Designing an antibody Fv against a gastrotropin-like protein

The target is a gastrotropin-like protein from Osmerus; the sequence shown may be one domain of it.

Target sequence: MSFTGKYQMVRKENFDEYMQLHGLNNDLVKKGIDDMWVTEINQNDDFTLTKQFKNRSWTNTFTVGEHCELTSVNGVKFMTTPTIEEGKLKIQYPLYLYTAEVNGDELIETNTIFTKKGSSICYYYSKRI

Starting binder, heavy chain (HC) and light chain (LC): VH: QVQLVQSGAEVKKPGASVKVSCKASGYTFRKRSIHWVRQAPGQGLEYMGWISGKKGTANYAQKFQGRVTMTRDTSISTVYMEVRRLRSDDTAVYYCATLVYSLNVWGQGTLVTVSS VL: DIVMTQSPSSLSASVGDRVTITCRASQNTYGMAHWYQHEPGKAPKLLIYAAFFLAGGVTSRFSGSGSGTDFTLTISTLQPEDFATYYCLQDLSRLGTFGGGTKVDIK

In silico complex, binder last:
């Protein structure tokens, strides 16, 4: 199982620019800047992808290749079809494309957004614990 | 490298049924949802519904509820779409498709002609 | 059901023109709208997914924009192979819906 594990975030890259383009600029977004959350992945027949924040968690369960209902971090329900391409998990969320890949003990995640103002890729680097 | 290959063209009379097959090649078929879309002559694309890969549960657009059945046979990597009580306005090209981000991999289409 | 209203239904244009096609959803799709090119006798071809992202192998003269309810497909410099019918699709909800299509004809 190439993704299964518990990963402690150690670095964010380009997060402030990404959040400006996303249009999120409230107190909850600023609190997220300081969170170095834990990502927990259980990859069996299904994927379970959990983000552990200080006072809450955010979990989605899905099957790669299936048209699945997920819930965004803000509580919006949406349909998407997660894929694995060239070793990367890809999930189209509302307004951004999420990717994840594992390289040894490192989990590398990205959120990619395009707007009329430009594009940005936010990187999250996490280590297996 | 998912490829979708559909069964050949069919000519049917009103009131009959048609069953179109869609065979996938690729190691992830048994987990992939398959969507069905049709286009009648002179009309736009019309979304019909989809069938889940693992559970085989089908979801139908309202227009097709009660007349369309989608099934799958995982042993031969094939999905079937059946339209019953055919009418002349069911004459269309029927496509199966699967998602990579959206409907990105399509079968070649199956022409179903309904005429007396 | 989310209704996708496309405009115009048809247009005439010359090679080299900039072409803009719009699609409006009956409710917020959160950017989960996609654009297809279709010629009769061929399978539809995905051009743009999630309002903005260029599909693999698609030329960069195609671009998309929009969010929420209003979406635009732009062809920056129309080429002979671009004369086709274009469709938007939403798949935010459990069942997708297509727009009515825009036929782009040579002027």
């Amino acid at each position: 199982m190439s993704f299964t594990g518990k990963y402690q975030m150690v670095r964010k890259e380009n997060f402030d620019e990404y959040m400006q383009l996303h249009g999120l600029n409230n107190d909850l977004v600023k609190k997220g800047i300081d969170d170095m959350w834990v990502t927990e992945i259980n990859q069996n027949d299904d994927f379970t992808l959990t983000k552990q924040f200080k006072n809450r968690s955010w979990t989605n369960t899905f099957t790669v290749g299936e048209h699945c209902e997920l819930t965004s971090v803000n509580g919006v329900k949406f349909m998407t079809t997660p894929t694995i391409e060239e070793g990367k998990l890809k999930i189209q969320y509302p307004l951004y494309l999420y990717t994840a890949e594992v390289n040894g003990d490192e989990l590398i995640e990205t959120n990619t957004i395009f707007t009329k103002k430009g594009s940005s890729i936010c990187y999250y680097y996490s280590k297996r614990i | 490298q998912v490829q979708l290959v559909q069964s050949g063209a069919e000519v049917k009379k009103p009131g009959a049924s048609v069953k179109v097959s869609c065979k996938a090649s690729g190691y992830t078929f048994r987990k992939r949802s398959i969507h069905w879309v049709r286009q009648a002559p002179g009309q736009g694309l019309e979304y019909m519904g989809w069938i889940s890969g693992k559970k085989g549960t089908a979801n139908y657009a309202q227009k097709f509820q009660g007349r369309v059945t989608m099934t799958r046979d995982t042993s031969i990597s094939t999905v079937y779409m059946e339209v019953r009580r055919l009418r002349s306005d069911d004459t269309a090209v029927y496509y199966c498709a699967t998602l990579v981000y959206s409907l990105n991999v399509w079968g070649q289409g199956t022409l179903v002609t309904v005429s007396s | 059901d989310i209704v996708m209203t496309q405009s115009p239904s048809s247009l005439s244009a010359s090679v080299g023109d900039r072409v803009t096609i719009t699609c409006r959803a009956s409710q917020n799709t959160y950017g989960m709208a996609h654009w297809y090119q279709h010629e009769p006798g061929k399978a539809p071809k995905l051009l743009i997914y999630a309002a903005f992202f260029l599909a693999g192998g698609v030329t960069s003269r195609f671009s998309g924009s929009g969010s929420g309810t209003d979406f635009t497909l732009t062809i920056s410099t129309l080429q002979p192979e671009d004369f086709a019918t274009y469709y938007c699709l939403q798949d935010l909800s459990r069942l997708g819906t297509f727009g009515g299509g825009t036929k782009v004809d040579i002027k």

Residues are counted sequentially along each chain. Binder residues carry the label HC or LC; residues without it belong to the target.

The site joins a polar, acidic edge to a greasier face. On the acidic side, around Asp46, Gly65, Glu66 and His67, the starting design places the first two HC loops. HC Ser33 hydrogen-bonds with Gly65, Glu66 and His67, HC Trp50 covers His67 and Met79, and HC Lys54 forms a salt bridge with Asp46. On the other side, LC Tyr30, LC Phe52, LC Phe53 and LC Leu92 lie against Val76, Phe78, Pro94, Leu97 and Phe114. HC Tyr101, in the third HC loop, meets Lys90.

No laboratory measurements stand behind what follows: structures and outcomes alike are computed.

1. What happens when S33L in the first HC loop, Y101P in the third HC loop and F52L in the second LC loop arrive together? Result: the design scores far below the current lead, which stays. HC Ser33 had bonded with Gly65, Glu66 and His67, HC Tyr101 had touched Lys90, and LC Phe52 had covered Phe114. Now the model finds no dependable placement for the binder. Leucine cannot replace serine's side-chain hydrogen bonds, a likely handicap, but three swaps share the blame.

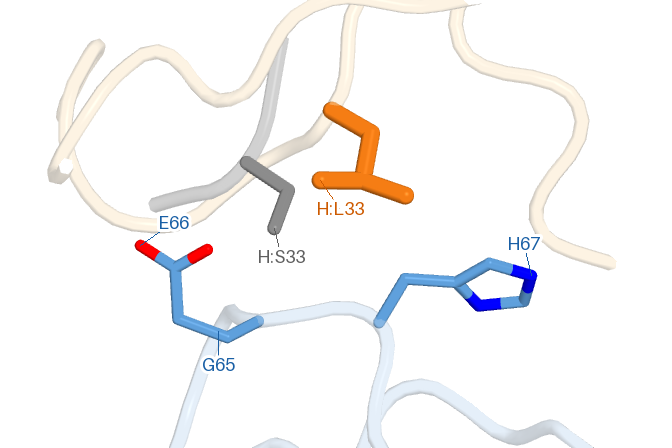
Gray is the old side chain, orange the new one and blue the target: HC S33L beside Gly65, Glu66 and His67. Only one of the repeated predictions is pictured each time, with dashes for its possible hydrogen bonds; some don't hold up in repeat predictions, and the text doesn't count them.

2. Can a long, charged side chain serve at the same HC position, with S33R joined by Y101S in the third loop? Result: again the score falls far below the lead, and nothing carries forward. The serine's bonds to Glu66 and His67 and the tyrosine's contact with Lys90 have no reliable successors in the model. Arginine's charge might appeal to Glu66, yet its bulk may not fit where a small serine sat. The pair leaves the two effects tangled.

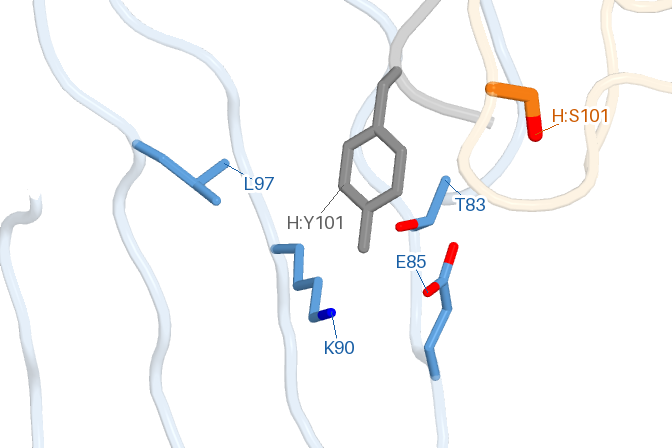
HC Y101S, laid onto the earlier design's pose, near Thr83, Glu85, Lys90 and Leu97.

3. What if HC position 33 is left alone, while R32G trims its neighbor and Y101F removes only the hydroxyl from the third-loop tyrosine? Result: this design scores above the starting one and becomes the current lead. HC Arg32 had rested on Gly65; HC Gly32 makes only slight contact there and with Glu66. HC Phe101 leaves Lys90 for Gln92. Two backbone hydrogen bonds to Glu66, from HC Lys31 and HC Ser33, disappear, so the contacts do not clearly explain the gain. Either swap could be responsible.

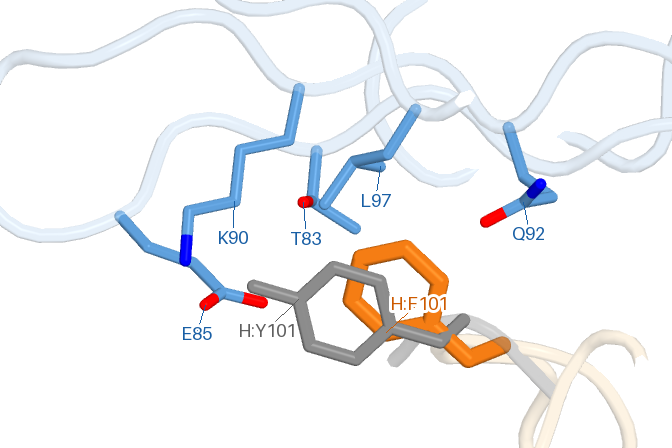
HC Y101F with Thr83, Glu85, Lys90, Gln92 and Leu97 of the target.

4. Would greasy, non-aromatic side chains work at two central HC positions, S33L in the first loop and W50I in the second? Result: far below the lead, which is unchanged. HC Ser33 had kept its bonds to Gly65, Glu66 and His67, and HC Trp50 had covered His67 and Met79; neither replacement has a trustworthy position. Isoleucine offers less surface than tryptophan and no aromatic ring, which may matter, though the leucine alongside it prevents a clean verdict.

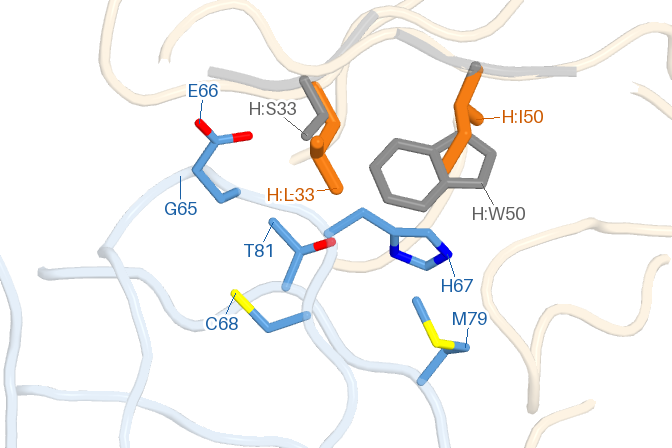
HC S33L and W50I, laid onto the earlier design's pose, around Gly65, Glu66, His67, Cys68, Met79 and Thr81.

5. Does the second HC loop gain from a stiffer residue and a different positive charge, G53P with K54R? Result: the design scores below the lead and is set aside. HC Arg54 makes salt bridges with both Asp46 and Glu66 and a hydrogen bond to Thr63, where HC Lys54 had bridged only Asp46 and used its backbone on Glu66. HC Pro53, however, loses glycine's backbone hydrogen bond to Glu66. HC Ser33 also loses a bond to Glu66, while HC Ser52 gains one. Perhaps the losses outweigh the added charge contacts; the pair cannot settle it.

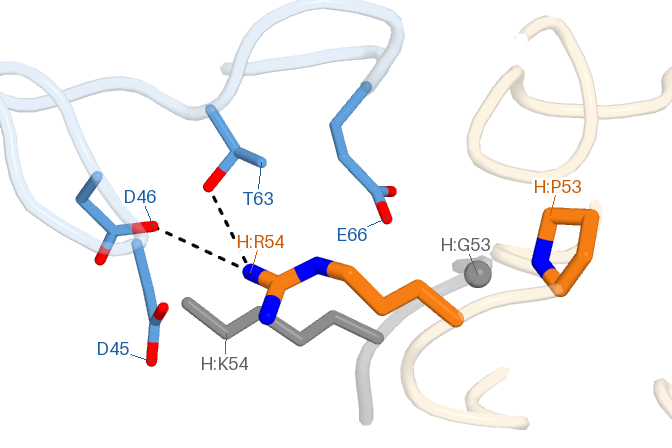
HC K54R and G53P near Asp45, Asp46, Thr63 and Glu66.

6. Can the second HC loop trade its tryptophan for a smaller greasy residue and a serine for a large aromatic one, W50L with S52F? Result: a large drop, far below the lead, which remains. HC Trp50's cover over His67 and Met79 is no longer reliably modelled, nor is the slight touch of HC Ser52 on Glu66. Phenylalanine adds bulk beside a charged residue, a plausible problem, but leucine's smaller surface may contribute as much.

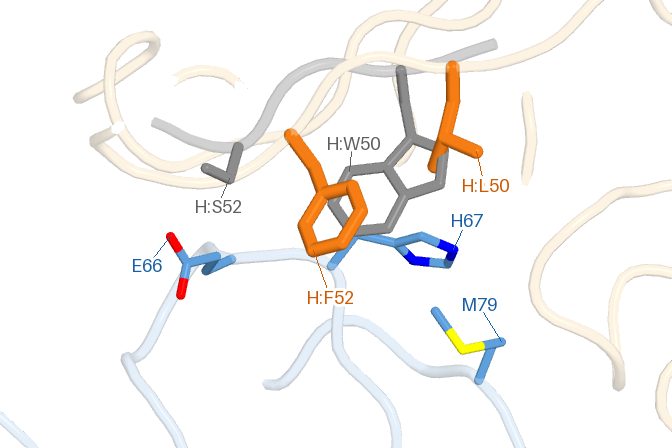
HC W50L and S52F against Glu66, His67 and Met79.

7. Is a polar side chain enough at HC position 33, with S33N accompanied by Y30N in the first LC loop? Result: it is not in this pairing, which scores far below the lead. HC Ser33's bonds to Gly65, Glu66 and His67 and LC Tyr30's contact with Val76 and Pro94 both lose their confident modelling. Asparagine can hydrogen-bond but is larger than serine, and at LC position 30 it lacks tyrosine's aromatic ring. Either could hurt. The lead stands.

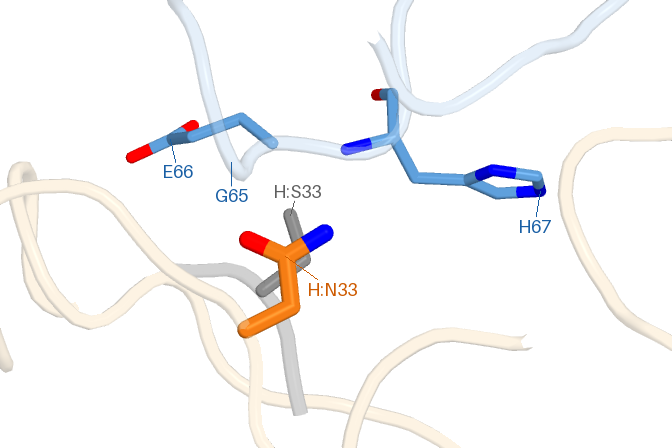
HC S33N beside Gly65, Glu66 and His67.

8. How does the lead respond to K55H in the second HC loop and A50R in the second LC loop? Result: it scores below its parent, so neither swap is kept. LC Arg50 adds a hydrogen bond to Gln92 while still lying against it, and LC Arg94 gains a salt bridge with Glu69. HC His55, like the lysine before it, makes only faint contact. Against these gains, LC Met32 leaves Gln92 and LC Phe53 leaves Thr112. A large charged residue may disturb its greasy neighbors, though the contacts do not prove it.

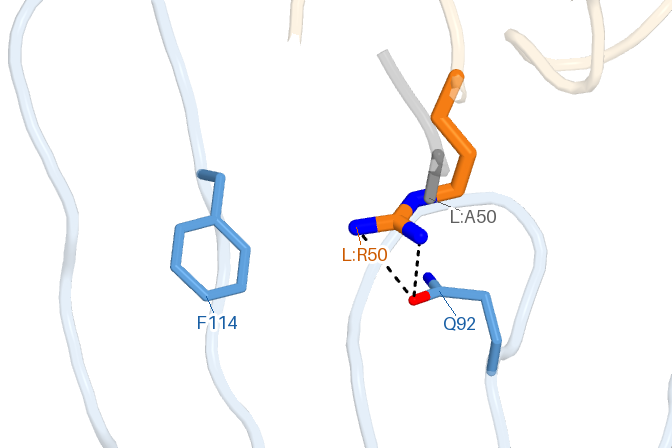
LC A50R near Gln92 and Phe114.

9. If size is the concern at HC position 33, does the smaller S33A succeed, here alongside S52F? Result: no; the score is far below the lead, which carries on. The model no longer gives a dependable home to either residue, where HC Ser33 had bonded with Gly65, Glu66 and His67. Alanine is small but lacks the hydroxyl needed for serine's side-chain hydrogen bonds, a probable cost. HC Phe52 may add its own.

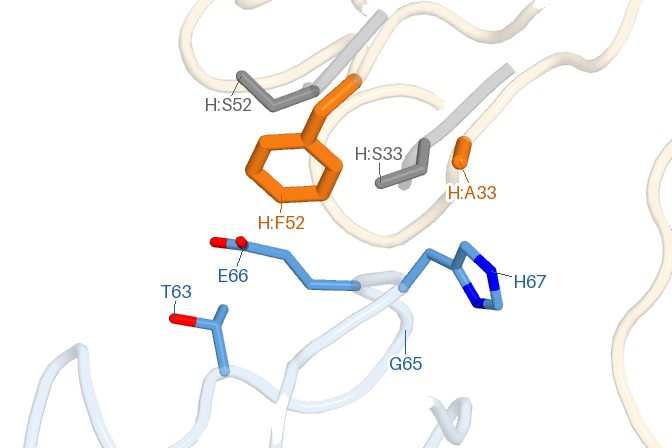
HC S33A and S52F with Thr63, Gly65, Glu66 and His67.

10. What do a like-charged swap, HC K31R in the first loop, and a polar one, LC F52N in the second, do together? Result: the design scores level with the lead, which is retained. HC position 31 touches the target only lightly before and after. LC Asn52 stays against Phe114 and adds a hydrogen bond to its backbone, perhaps compensating for the lost aromatic ring.

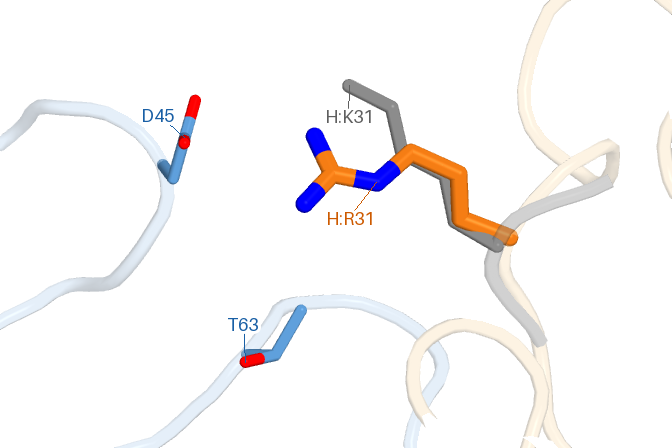
HC K31R near Asp45 and Thr63.

11. Can the LC give up a greasy ring and a negative charge, through F53R in its second loop and D91S in its third? Result: yes, this one scores above the lead and replaces it. LC Arg53 keeps contact with Phe114 but gives up Leu97 and Thr112, while LC Phe52 gains Thr115. LC Ser91 touches Met79 only slightly and no longer reaches His67. The contacts do not account for the gain, and the two swaps are not separated.

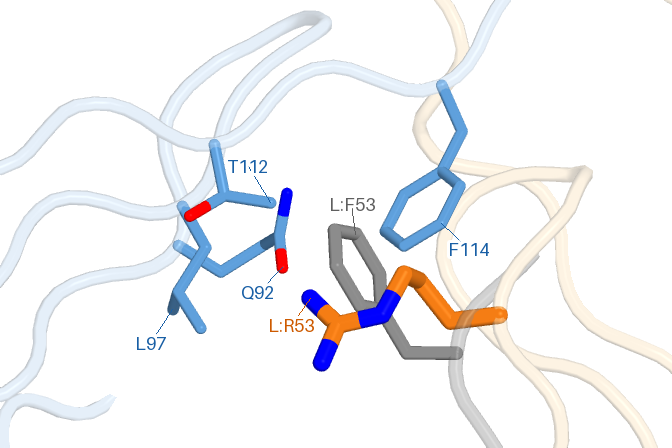
LC F53R around Gln92, Leu97, Thr112 and Phe114.

12. What follows from K31S in the first HC loop, G31I in the first LC loop and G96A in the third LC loop? Result: another design above the lead, and all three swaps are carried forward. LC Ile31 lies against Leu95, where glycine had only brushed it, and makes a backbone hydrogen bond with Pro94. LC Tyr30 gives up its own backbone bond with Leu95 but now packs there. Greasy isoleucine suits greasy Leu95, a likely contribution. HC Ser31 still grazes Glu66, and LC position 96 has no steady contact either way.

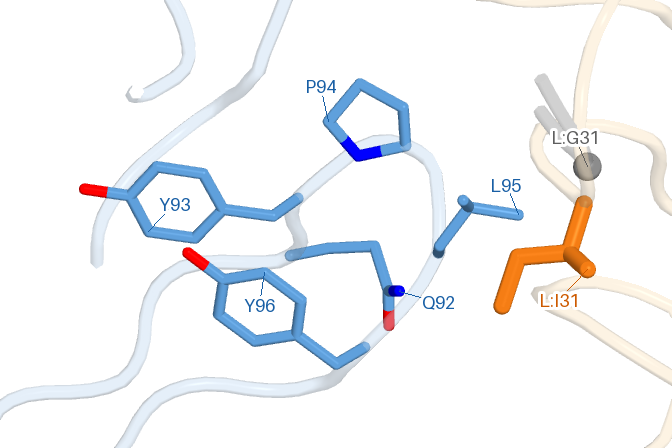
LC G31I facing Gln92, Tyr93, Pro94, Leu95 and Tyr96.

13. Does stiffening the first HC loop with G32P help when K55E reverses a charge in the second? Result: the score is level with the lead, which stays. HC Pro32 keeps a light touch on Gly65 but not Glu66, and HC Glu55 loses its predecessor's faint contact with Glu66, as like charges might suggest. Elsewhere HC Phe29, HC Val100 and HC Leu103 gain Val64, Thr83 and Glu85. Those gains may offset the losses.

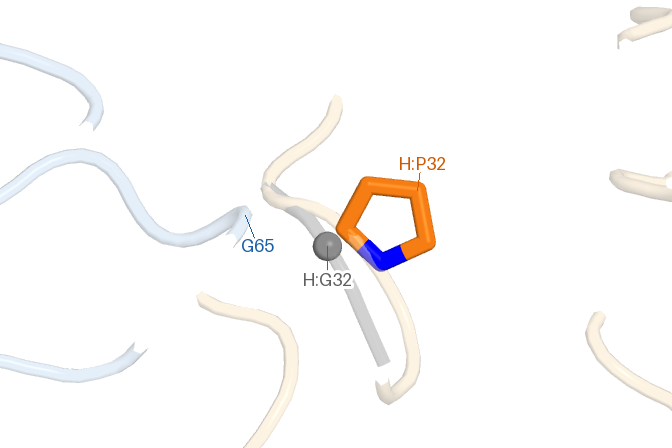
HC G32P beside Gly65.

14. Can the LC shift its greasy contact from the second loop to the third, with F52A and R94F? Result: no real change in score, so the lead is kept. LC Ala52 moves from Phe114 to Thr115, while LC Phe94 now covers Met79, which arginine had only grazed. HC Leu103 gains Glu85, but HC Ser52 loses its hydrogen bond to Glu66. The new aromatic contact may make up for the lost one.

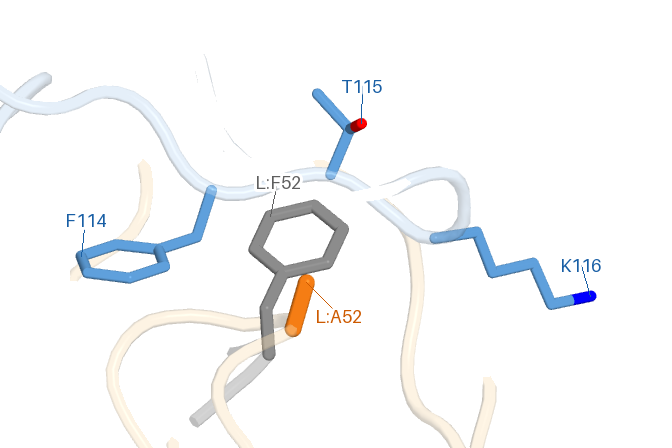
LC F52A near Phe114, Thr115 and Lys116.

The overall best is therefore the design from question 12, which scores far above the start. It carries HC K31S, R32G and Y101F, and LC G31I, F53R, D91S and G96A.

Final binder: VH: QVQLVQSGAEVKKPGASVKVSCKASGYTFRSGSIHWVRQAPGQGLEYMGWISGKKGTANYAQKFQGRVTMTRDTSISTVYMEVRRLRSDDTAVYYCATLVFSLNVWGQGTLVTVSS VL: DIVMTQSPSSLSASVGDRVTITCRASQNTYIMAHWYQHEPGKAPKLLIYAAFRLAGGVTSRFSGSGSGTDFTLTISTLQPEDFATYYCLQSLSRLATFGGGTKVDIK

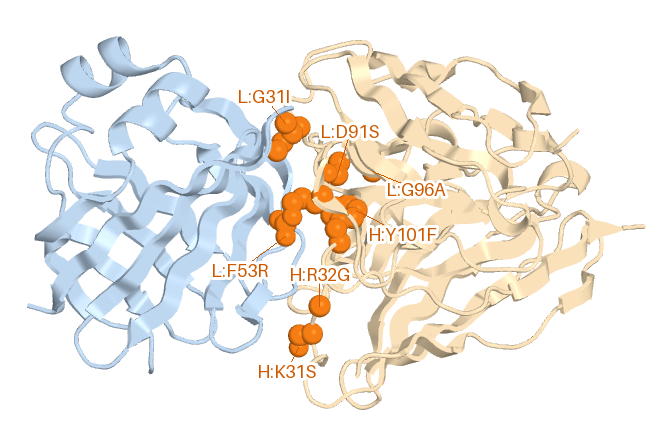
The whole final complex, target pale blue and binder pale orange, with side chains that differ from the start as orange spheres.

What does this target want from a binder? At the acidic edge, the predictions favor a small hydroxyl side chain at HC position 33: leucine, arginine, asparagine and alanine all fall far short there, though always with a partner swap. They favor keeping the broad aromatic HC Trp50 over His67 and Met79, with the same caution, and avoiding phenylalanine at HC position 52. HC Gly53 and HC Lys54 are best left together, bonding with Glu66 and Asp46.

On the greasier face, LC Tyr30, LC Ile31, LC Met32 and LC Leu92 supply aromatic or greasy cover for Val76, Phe78, Gln92, Pro94 and Leu95. LC position 50 seems better small than as arginine, while LC position 53 accepts arginine. LC position 52 looks forgiving, since asparagine and alanine both hold level in their pairs. So do HC positions 31 and 32, at the edge of contact. HC Phe101 belongs to an improved pair, but it has no listed contact in the final model, so its role stays open.